Biochemist: The nanobody covers a patch of the target where strands, neighbouring loops and one side of a helix meet. The target is the UDP-N-acetylglucosamine transferase subunit ALG13 from Rhizobiaceae.

Its sequence is: MIFVTVGSVMPFNRLIETMDRWAAARPEVKVFAQIGGGDEPHHMRWARSVTPAEFADLVAKSTIIVAHAGMGSIISAAEAGKTIVILPRFASLKEHTTDHQVHTAKRFMDRPGIHVAMSDNELPEAIDAAMSSVGAAHQLLPRTAPDAFVARIRAVLLSGASARQSNQS

The starting nanobody is: EVQLVESGGGLVQAGGSLGLSCSASGLTFSDAWMGWYRQAPGKQREFVARISHGGHTSYADTVKGRFTISRDNAKNTVYLQMNSLKPEDTAVYYCSSEGRPFGEYWGQGTLVTVSS

Structure prediction before any mutation:
Amino acid sequence: MIFVTVGSVMPFNRLIETMDRWAAARPEVKVFAQIGGGDEPHHMRWARSVTPAEFADLVAKSTIIVAHAGMGSIISAAEAGKTIVILPRFASLKEHTTDHQVHTAKRFMDRPGIHVAMSDNELPEAIDAAMSSVGAAHQLLPRTAPDAFVARIRAVLLSGASARQSNQS
Amino acid sequence: EVQLVESGGGLVQAGGSLGLSCSASGLTFSDAWMGWYRQAPGKQREFVARISHGGHTSYADTVKGRFTISRDNAKNTVYLQMNSLKPEDTAVYYCSSEGRPFGEYWGQGTLVTVSS
């Protein structure tokens, strides 16, 4: 199962529409999407919101996660040992008030277990690469190495944030 | 606990028809997406049909025009009407659900055998 999340109540129709087309071509793959205030997809099961317990359960049951480039989604995937594909929201498309997610996505471009699509047309290839990497890695890696891996993710995020902590809020 | 129970499987001659049903319990059926999958011996499980909670349907290309999925929310039941059956349709047919509680839920399957 693929878990898709837009992170909040804010619509991310560019992600959801691209995922809906991807799912339409692969009806044997089950996809669940948290869509917030977005448009309803036709080829994947969805909910507007999920509880924290439901979110944790969806993450645990997922093969991969496909998400907006939000800190919470990236950390949640890392803590659960899950591969994540991220697509940043753009301010120019009115998806976010700033380009914070574009900067976040660029920081993770070369990180193991994180696949970055900088545009919606890159998203299908990023998903296919993520699915392939899970199949190849499943037999060779420990199921849990969360503390060291999560610490590296947090260190990457905090190295920039510490320098600009007064600008956070 | 989520339970899905398929029924209606059996032996049928090529060109014949068969109706499957799946009774669901332990889930919010009116909110659930329901589906049918099949698995022939030695093959991977494949998608057959899906129906959303709002009644929107989708079908595998191999069954379009021959199979019809429907649902009865009052009876917590999903149906698969199979017409113009071919030997290639021989498989174990599985009911599936997606909804609250979230997850992948499967029935035990019902065998459909289509003789030439």
């Amino acid at each position: 199962m693929i878990f898709v999340t837009v992170g909040s109540v804010m619509p991310f129709n560019r992600l959801i529409e691209t995922m809906d087309r991807w799912a339409a071509a692969r009806p044997e793959v089950k996809v669940f999407a948290q869509i917030g205030g977005g448009d309803e997809p036709h080829h994947m099961r969805w909910a507007r919101s999920v509880t924290p317990a439901e979110f944790a359960d969806l993450v645990a049951k997922s093969t991969i996660i496909v998400a907006h480039a939000g800190m919470g989604s990236i950390i949640s995937a890392a803590e659960a040992g899950k591969t994540i594909v991220i697509l940043p929201r753009f301010a120019s498309l009115k998806e976010h008030t700033t380009d914070h997610q574009v900067h976040t996505a660029k920081r993770f471009m070369d990180r193991p277990g994180i696949h970055v699509a900088m545009s919606d047309n890159e998203l299908p290839e990023a998903i296919d690469a993520a699915m392939s990497s899970v199949g190849a890695a499943h037999q060779l890696l420990p199921r849990t190495a969360p503390d060291a891996f999560v610490a590296r993710i947090r260190a990457v995020l905090l190295s920039g944030a510490s320098a600009r902590q007064s600008n956070q809020s | 606990e989520v339970q899905l129970v398929e029924s209606g499987g059996g032996l049928v001659q090529a060109g014949g028809s068969l109706g499957l049903s799946c009774s669901a319990s332990g889930l919010t059926f009116s909110d659930a997406w329901m589906g049918w999958y099949r698995q022939a011996p030695g093959k991977q499980r494949e998608f057959v049909a899906r129906i959303s909670h709002g009644g929107h349907t989708s079908y595998a290309d191999t069954v379009k025009g021959r199979f019809t999925i429907s649902r009865d929310n009052a009876k917590n039941t999903v149906y698969l009407q199979m017409n113009s059956l071919k030997p290639e349709d021989t498989a174990v047919y599985y009911c599936s659900s997606e909804g609250r509680p979230f997850g992948e839920y499967w029935g035990q399957g019902t065998l459909v055998t289509v003789s030439s």

What holds the two together?

Structural biologist: Every structure and outcome here is computed, and none comes from an assay. Numbering runs sequentially along each chain, with no antibody scheme.

In the binder's CDR1, W33 lies against target residues H42 through R45, and D31 forms a salt bridge with target R45. In CDR2, R50 hydrogen-bonds to the target backbone at P27 and H43, while framework F47 rests on target P27 and E28. In CDR3, E98 pairs with target K30, R100 pairs with target E54, and F102 covers target F32, V50, E54 and L58.

Biochemist: Taking that binder as the parent sequence, what does H53Y+H56T do?

Structural biologist: The candidate ranks far lower. In the parent sequence, H53 rests on target W46 and H56 only grazes target H42. The candidate cannot be placed reliably, so there are no new contacts to show which swap is responsible.

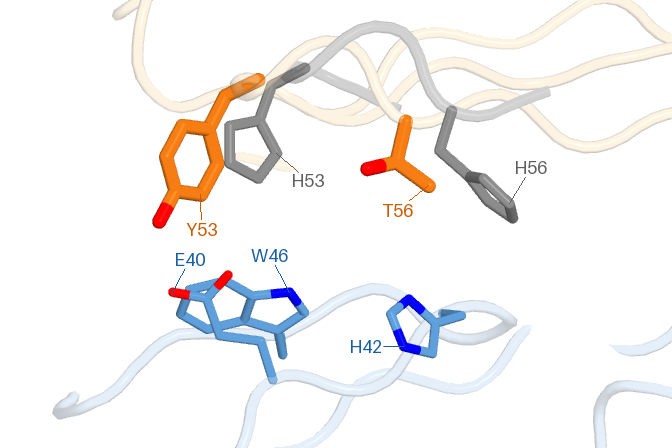
H53Y+H56T near target E40, H42 and W46, with old side chains gray, new ones orange and target residues blue. These views use one predicted model apiece and draw its polar contacts as dashes; a bond that most other predictions lack is treated as absent in the text.

Biochemist: What about F102W+Y105L?

Structural biologist: The ranking is essentially unchanged, so the parent sequence stays. Binder W102 keeps target F32, E54 and L58, trades V50 for R45 and A47, and adds a hydrogen bond to E54. Binder position 105 remains peripheral, and H53 loses target W46. The gains and losses may cancel.

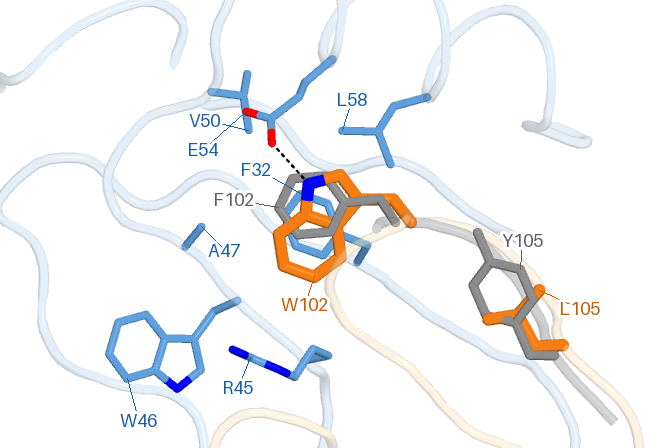
F102W+Y105L with target F32, R45, A47, E54 and L58.

Biochemist: And two aromatics, D31Y+E98W?

Structural biologist: The modelled interface deteriorates sharply, with no dependable placement. Both swaps remove acids that pair with basic target residues, R45 and K30 respectively. Lost charge pairing is a plausible cause, as is the added bulk.

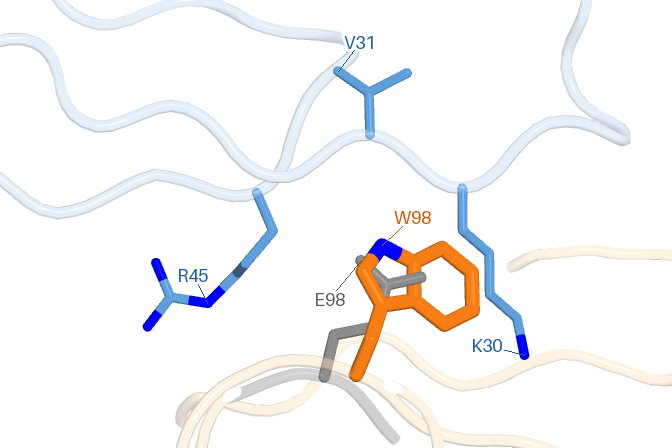
E98W beside target K30, V31 and R45.

Biochemist: How does S97R+E98I+F102W+E104K fare?

Structural biologist: It ranks far lower, and its position on the target is uncertain. Binder positions 97, 98 and 104 all start near target K30. Removing two acids and adding two bases there probably repels that lysine, though no swap is isolated.

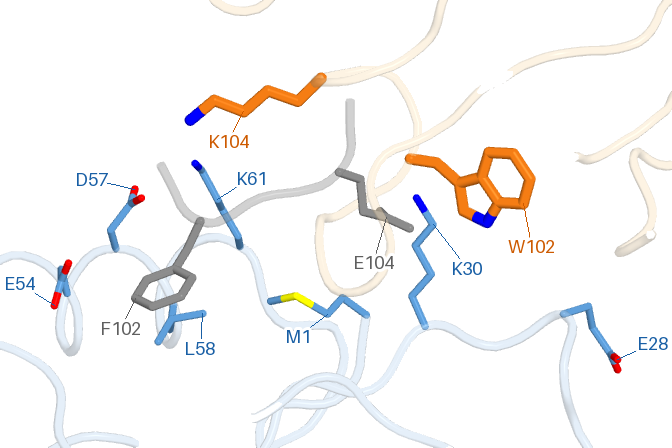
F102W+E104K, laid onto the earlier design's pose, near target K30, E54, D57, L58 and K61.

Biochemist: What happens with D31L+F102L?

Structural biologist: This candidate also ranks much lower. Leucine at binder position 31 cannot form the salt bridge to target R45, and at 102 it offers less surface to target F32 and L58. Without a trustworthy structure, either explanation is conjecture.

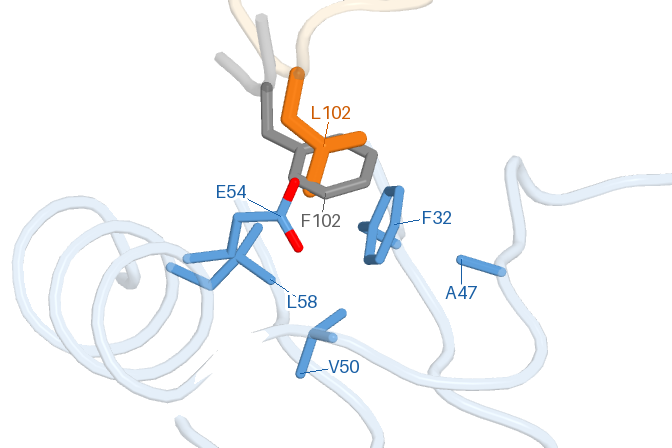
F102L among target F32, A47, V50, E54 and L58.

Biochemist: And H56Y+R100G?

Structural biologist: It ranks higher and becomes the parent sequence. Binder Y56 lies against target H42 and H43, where histidine hardly made contact. G100 gives up the arginine's salt bridge to target E54 and its hydrogen bond to the target S49 backbone.

The binder also shifts. Its S58 meets target P27, P101 meets target F32, and E104 pairs with target K30, while E98 now pairs with target R45 and F102 leaves target V50. The larger ring and a more flexible CDR3 may both contribute.

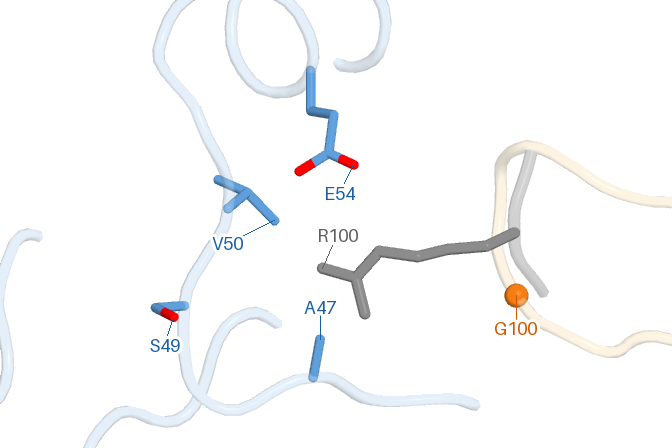
R100G near target A47, S49, V50 and E54.

Biochemist: From there, what does E98D+F102L give?

Structural biologist: The modelled interface improves, and both swaps carry forward. The shorter binder D98 forms a salt bridge with target K30 while touching target R45 and making a backbone hydrogen bond to it. L102 has no stable contact, whereas F102 lay on target E54, D57 and L58, but binder P101 now reaches E54. Better placement of the acid may outweigh the lost ring. Evidently F102L is tolerable in this setting.

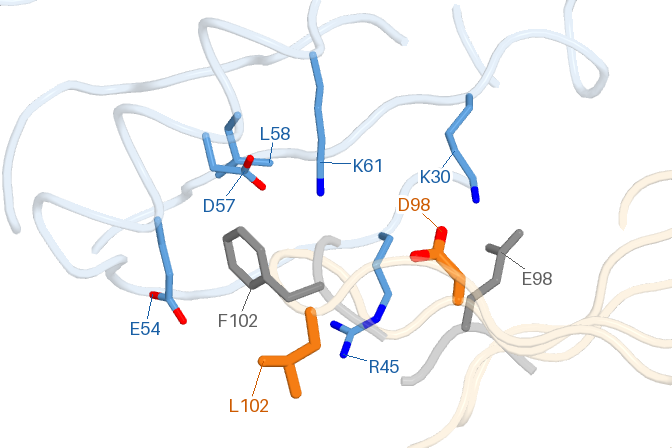
E98D+F102L with target K30, R45, E54, D57, L58 and K61.

Biochemist: What about M34N+P101V?

Structural biologist: That ranks far lower, and no credible arrangement emerges. Binder P101 rests on target F32 and E54 in the parent sequence, while M34 has no lasting target contact. This methionine usually points into a nanobody's core, so a polar replacement might disturb the fold. The contacts cannot settle it.

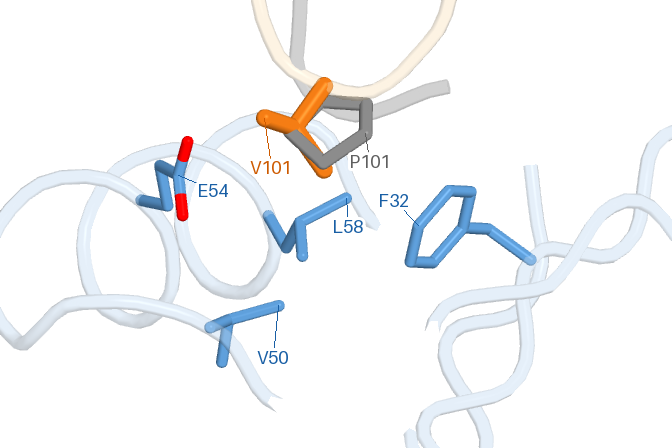
P101V near target F32, V50, E54 and L58.

Biochemist: And the same valine in H53T+P101V?

Structural biologist: The candidate ranks lower. Binder V101 touches target F32 and E54 just as proline does, but T53 loses the histidine's contact with target W46. Binder R50 also loses its hydrogen bond to target H43, and E104 its packing on target K30. Those losses may explain the drop.

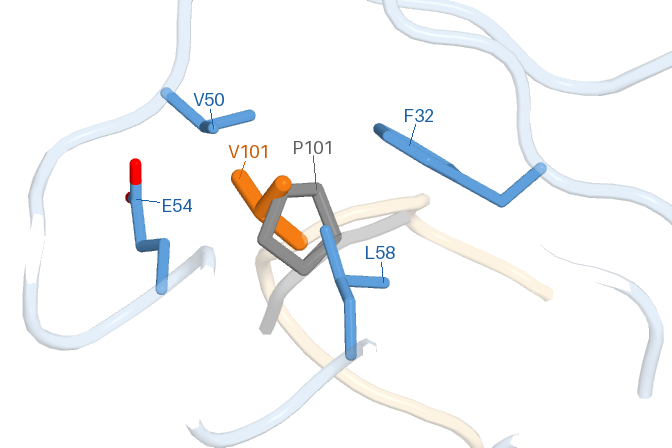
P101V alongside target F32, V50, E54 and L58.

Biochemist: Where does R50E+Y56V+G99Y+E104R land?

Structural biologist: It ranks far below the parent sequence, with no reliable docking. The swaps remove the arginine that bonds to the target backbone at P27 and H43, the ring on target H42, and the acid paired with target K30. Either charge reversal could be costly, since glutamate cannot replace arginine as a hydrogen-bond donor and arginine would repel lysine.

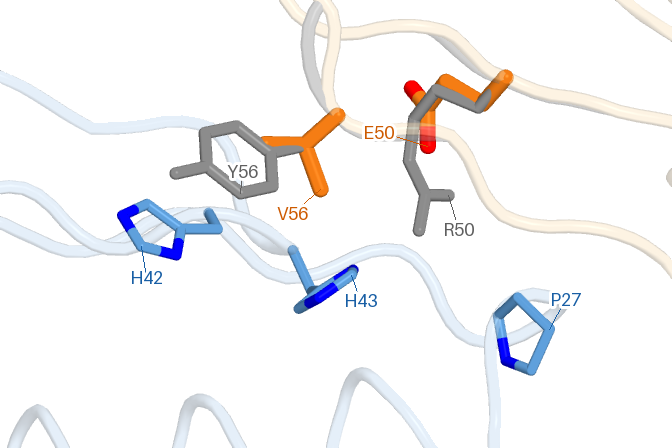
R50E+Y56V, laid onto the earlier design's pose, beside target P27, H42 and H43.

Biochemist: What comes of Y56D+P101M?

Structural biologist: The modelled interface deteriorates greatly. Yet binder D56 still touches target H42 and adds a hydrogen bond to it, and M101 extends beyond target F32 and E54 to V50 and L58. The contacts don't explain the result. Exchanging an aromatic surface for a charge that is costly to bury is one possibility.

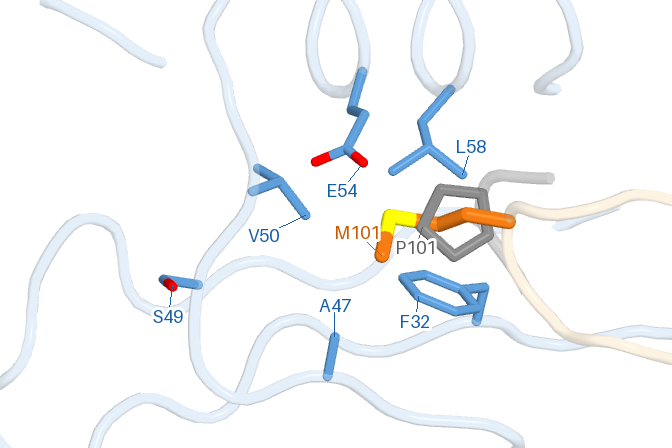
P101M among target F32, V50, E54 and L58.

Biochemist: How about S52T+Y56H+G99Y+P101V?

Structural biologist: It ranks much lower. Binder H56 only brushes target H43, where tyrosine lay on H42, and binder R50 loses its bond to target H43. Binder positions 52 and 99 stay marginal, and V101 keeps target F32 and E54. That suggests trouble in CDR2.

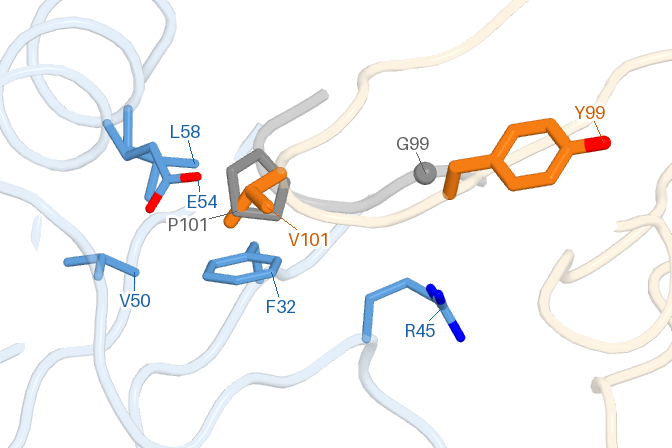
G99Y+P101V with target F32, R45, V50, E54 and L58.

Biochemist: And S58G+G99Y+P101V+G103S?

Structural biologist: This one ranks far higher and becomes the parent sequence. The binder shifts, with V101 reaching target L58 as well as F32 and E54. Binder L102 meets target D57, G100 takes over from D98 in making a backbone hydrogen bond to target R45, and D98 settles against target K30. Binder G58 gives up serine's hydrogen bond to target H43 and most of its contact with P27, while Y99 and S103 make little or no contact.

The previous candidate shares G99Y+P101V, so that pair does not guarantee a gain. Keeping Y56 while changing positions 58 and 103 may let the loops seat better, but the credit belongs to the combination.

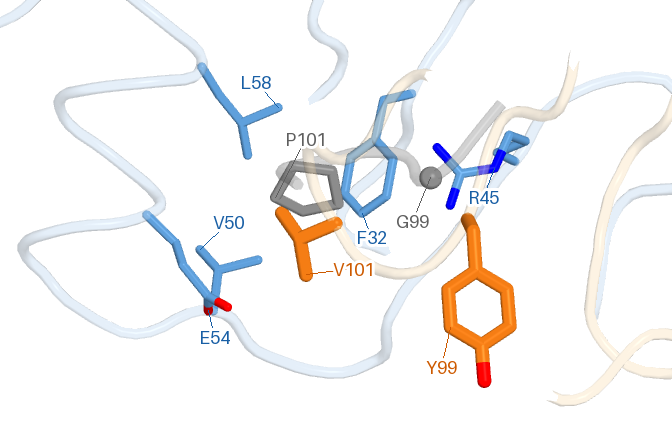
G99Y+P101V, with the old binder laid onto the new pose, near target F32, R45, V50, E54 and L58.

Biochemist: What does Y56T+G100W+V101K+Y105W do?

Structural biologist: The modelled interface deteriorates markedly. Binder W100 trades glycine's backbone bond to target R45 for contact with F32, A47, V50 and E54. Binder K101 pairs with target E54 but leaves F32 and L58. T56 still touches both target histidines, and W105 stays clear of the target. As the binder moves, W33 loses target H42 and L102 loses target D57, so the new contacts may come at the expense of the overall fit.

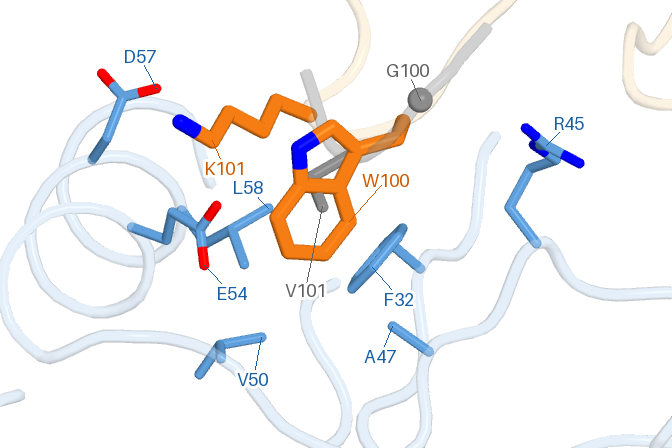
G100W+V101K among target F32, R45, A47, V50, E54 and L58.

Biochemist: And Y56D+Y99R?

Structural biologist: It ranks far lower. Binder D56 hydrogen-bonds to target H42 but loses H43, and R99, like the tyrosine, only skims target R45. Binder D98 also loses its packing against target K30 and R45. Both candidates with Y56D fall steeply, which casts suspicion on that swap without isolating it.

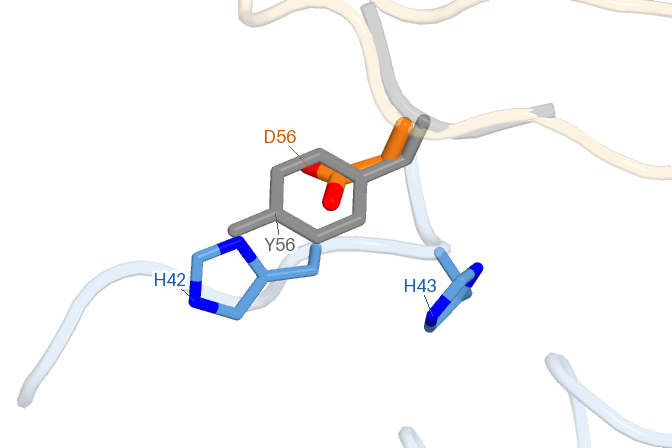
Y56D beside target H42 and H43.

Biochemist: Which design comes out best overall?

Structural biologist: The one carrying H56Y+S58G+E98D+G99Y+R100G+P101V+F102L+G103S. It ranks far higher than the start, and its interface is predicted with confidence.

Its sequence is: EVQLVESGGGLVQAGGSLGLSCSASGLTFSDAWMGWYRQAPGKQREFVARISHGGYTGYADTVKGRFTISRDNAKNTVYLQMNSLKPEDTAVYYCSSDYGVLSEYWGQGTLVTVSS

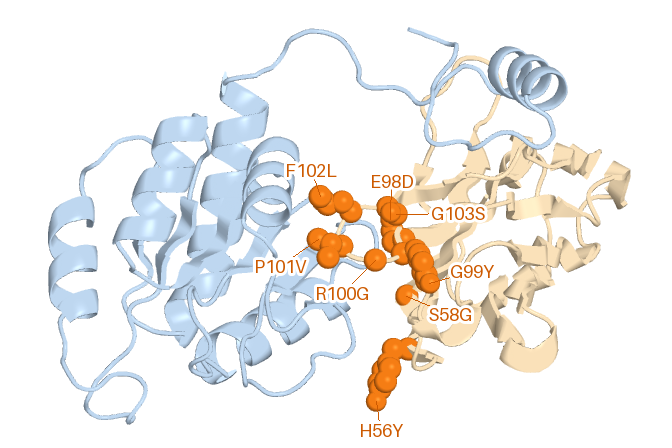
The whole final complex, with the target pale blue, the binder pale orange and side chains that differ from the start as orange spheres.

Biochemist: So what does this target want from a binder?

Structural biologist: The predictions favor aromatic side chains against the target's loops: binder W33 along target H42 through R45, Y56 on target H42 and H43, and F47 on target P27 and E28. Binder R50 supplies a hydrogen bond to the target P27 backbone, and acids at binder 98 and 104 pair with target K30. Between those acids, the favored arrangement is glycine at 100, bonding through its backbone to target R45, followed by modest hydrophobic residues: V101 on target F32, E54 and L58, and L102 on target D57 and L58.

The predictions disfavor candidates that put positive charge near target K30, replace binder Y56, reverse the charge of R50, or load positions 100 and 101 with large side chains. Every candidate combines swaps, so these preferences are inferences. Judge a swap by how the whole binder sits, because extra contacts alone do not ensure stronger predicted binding.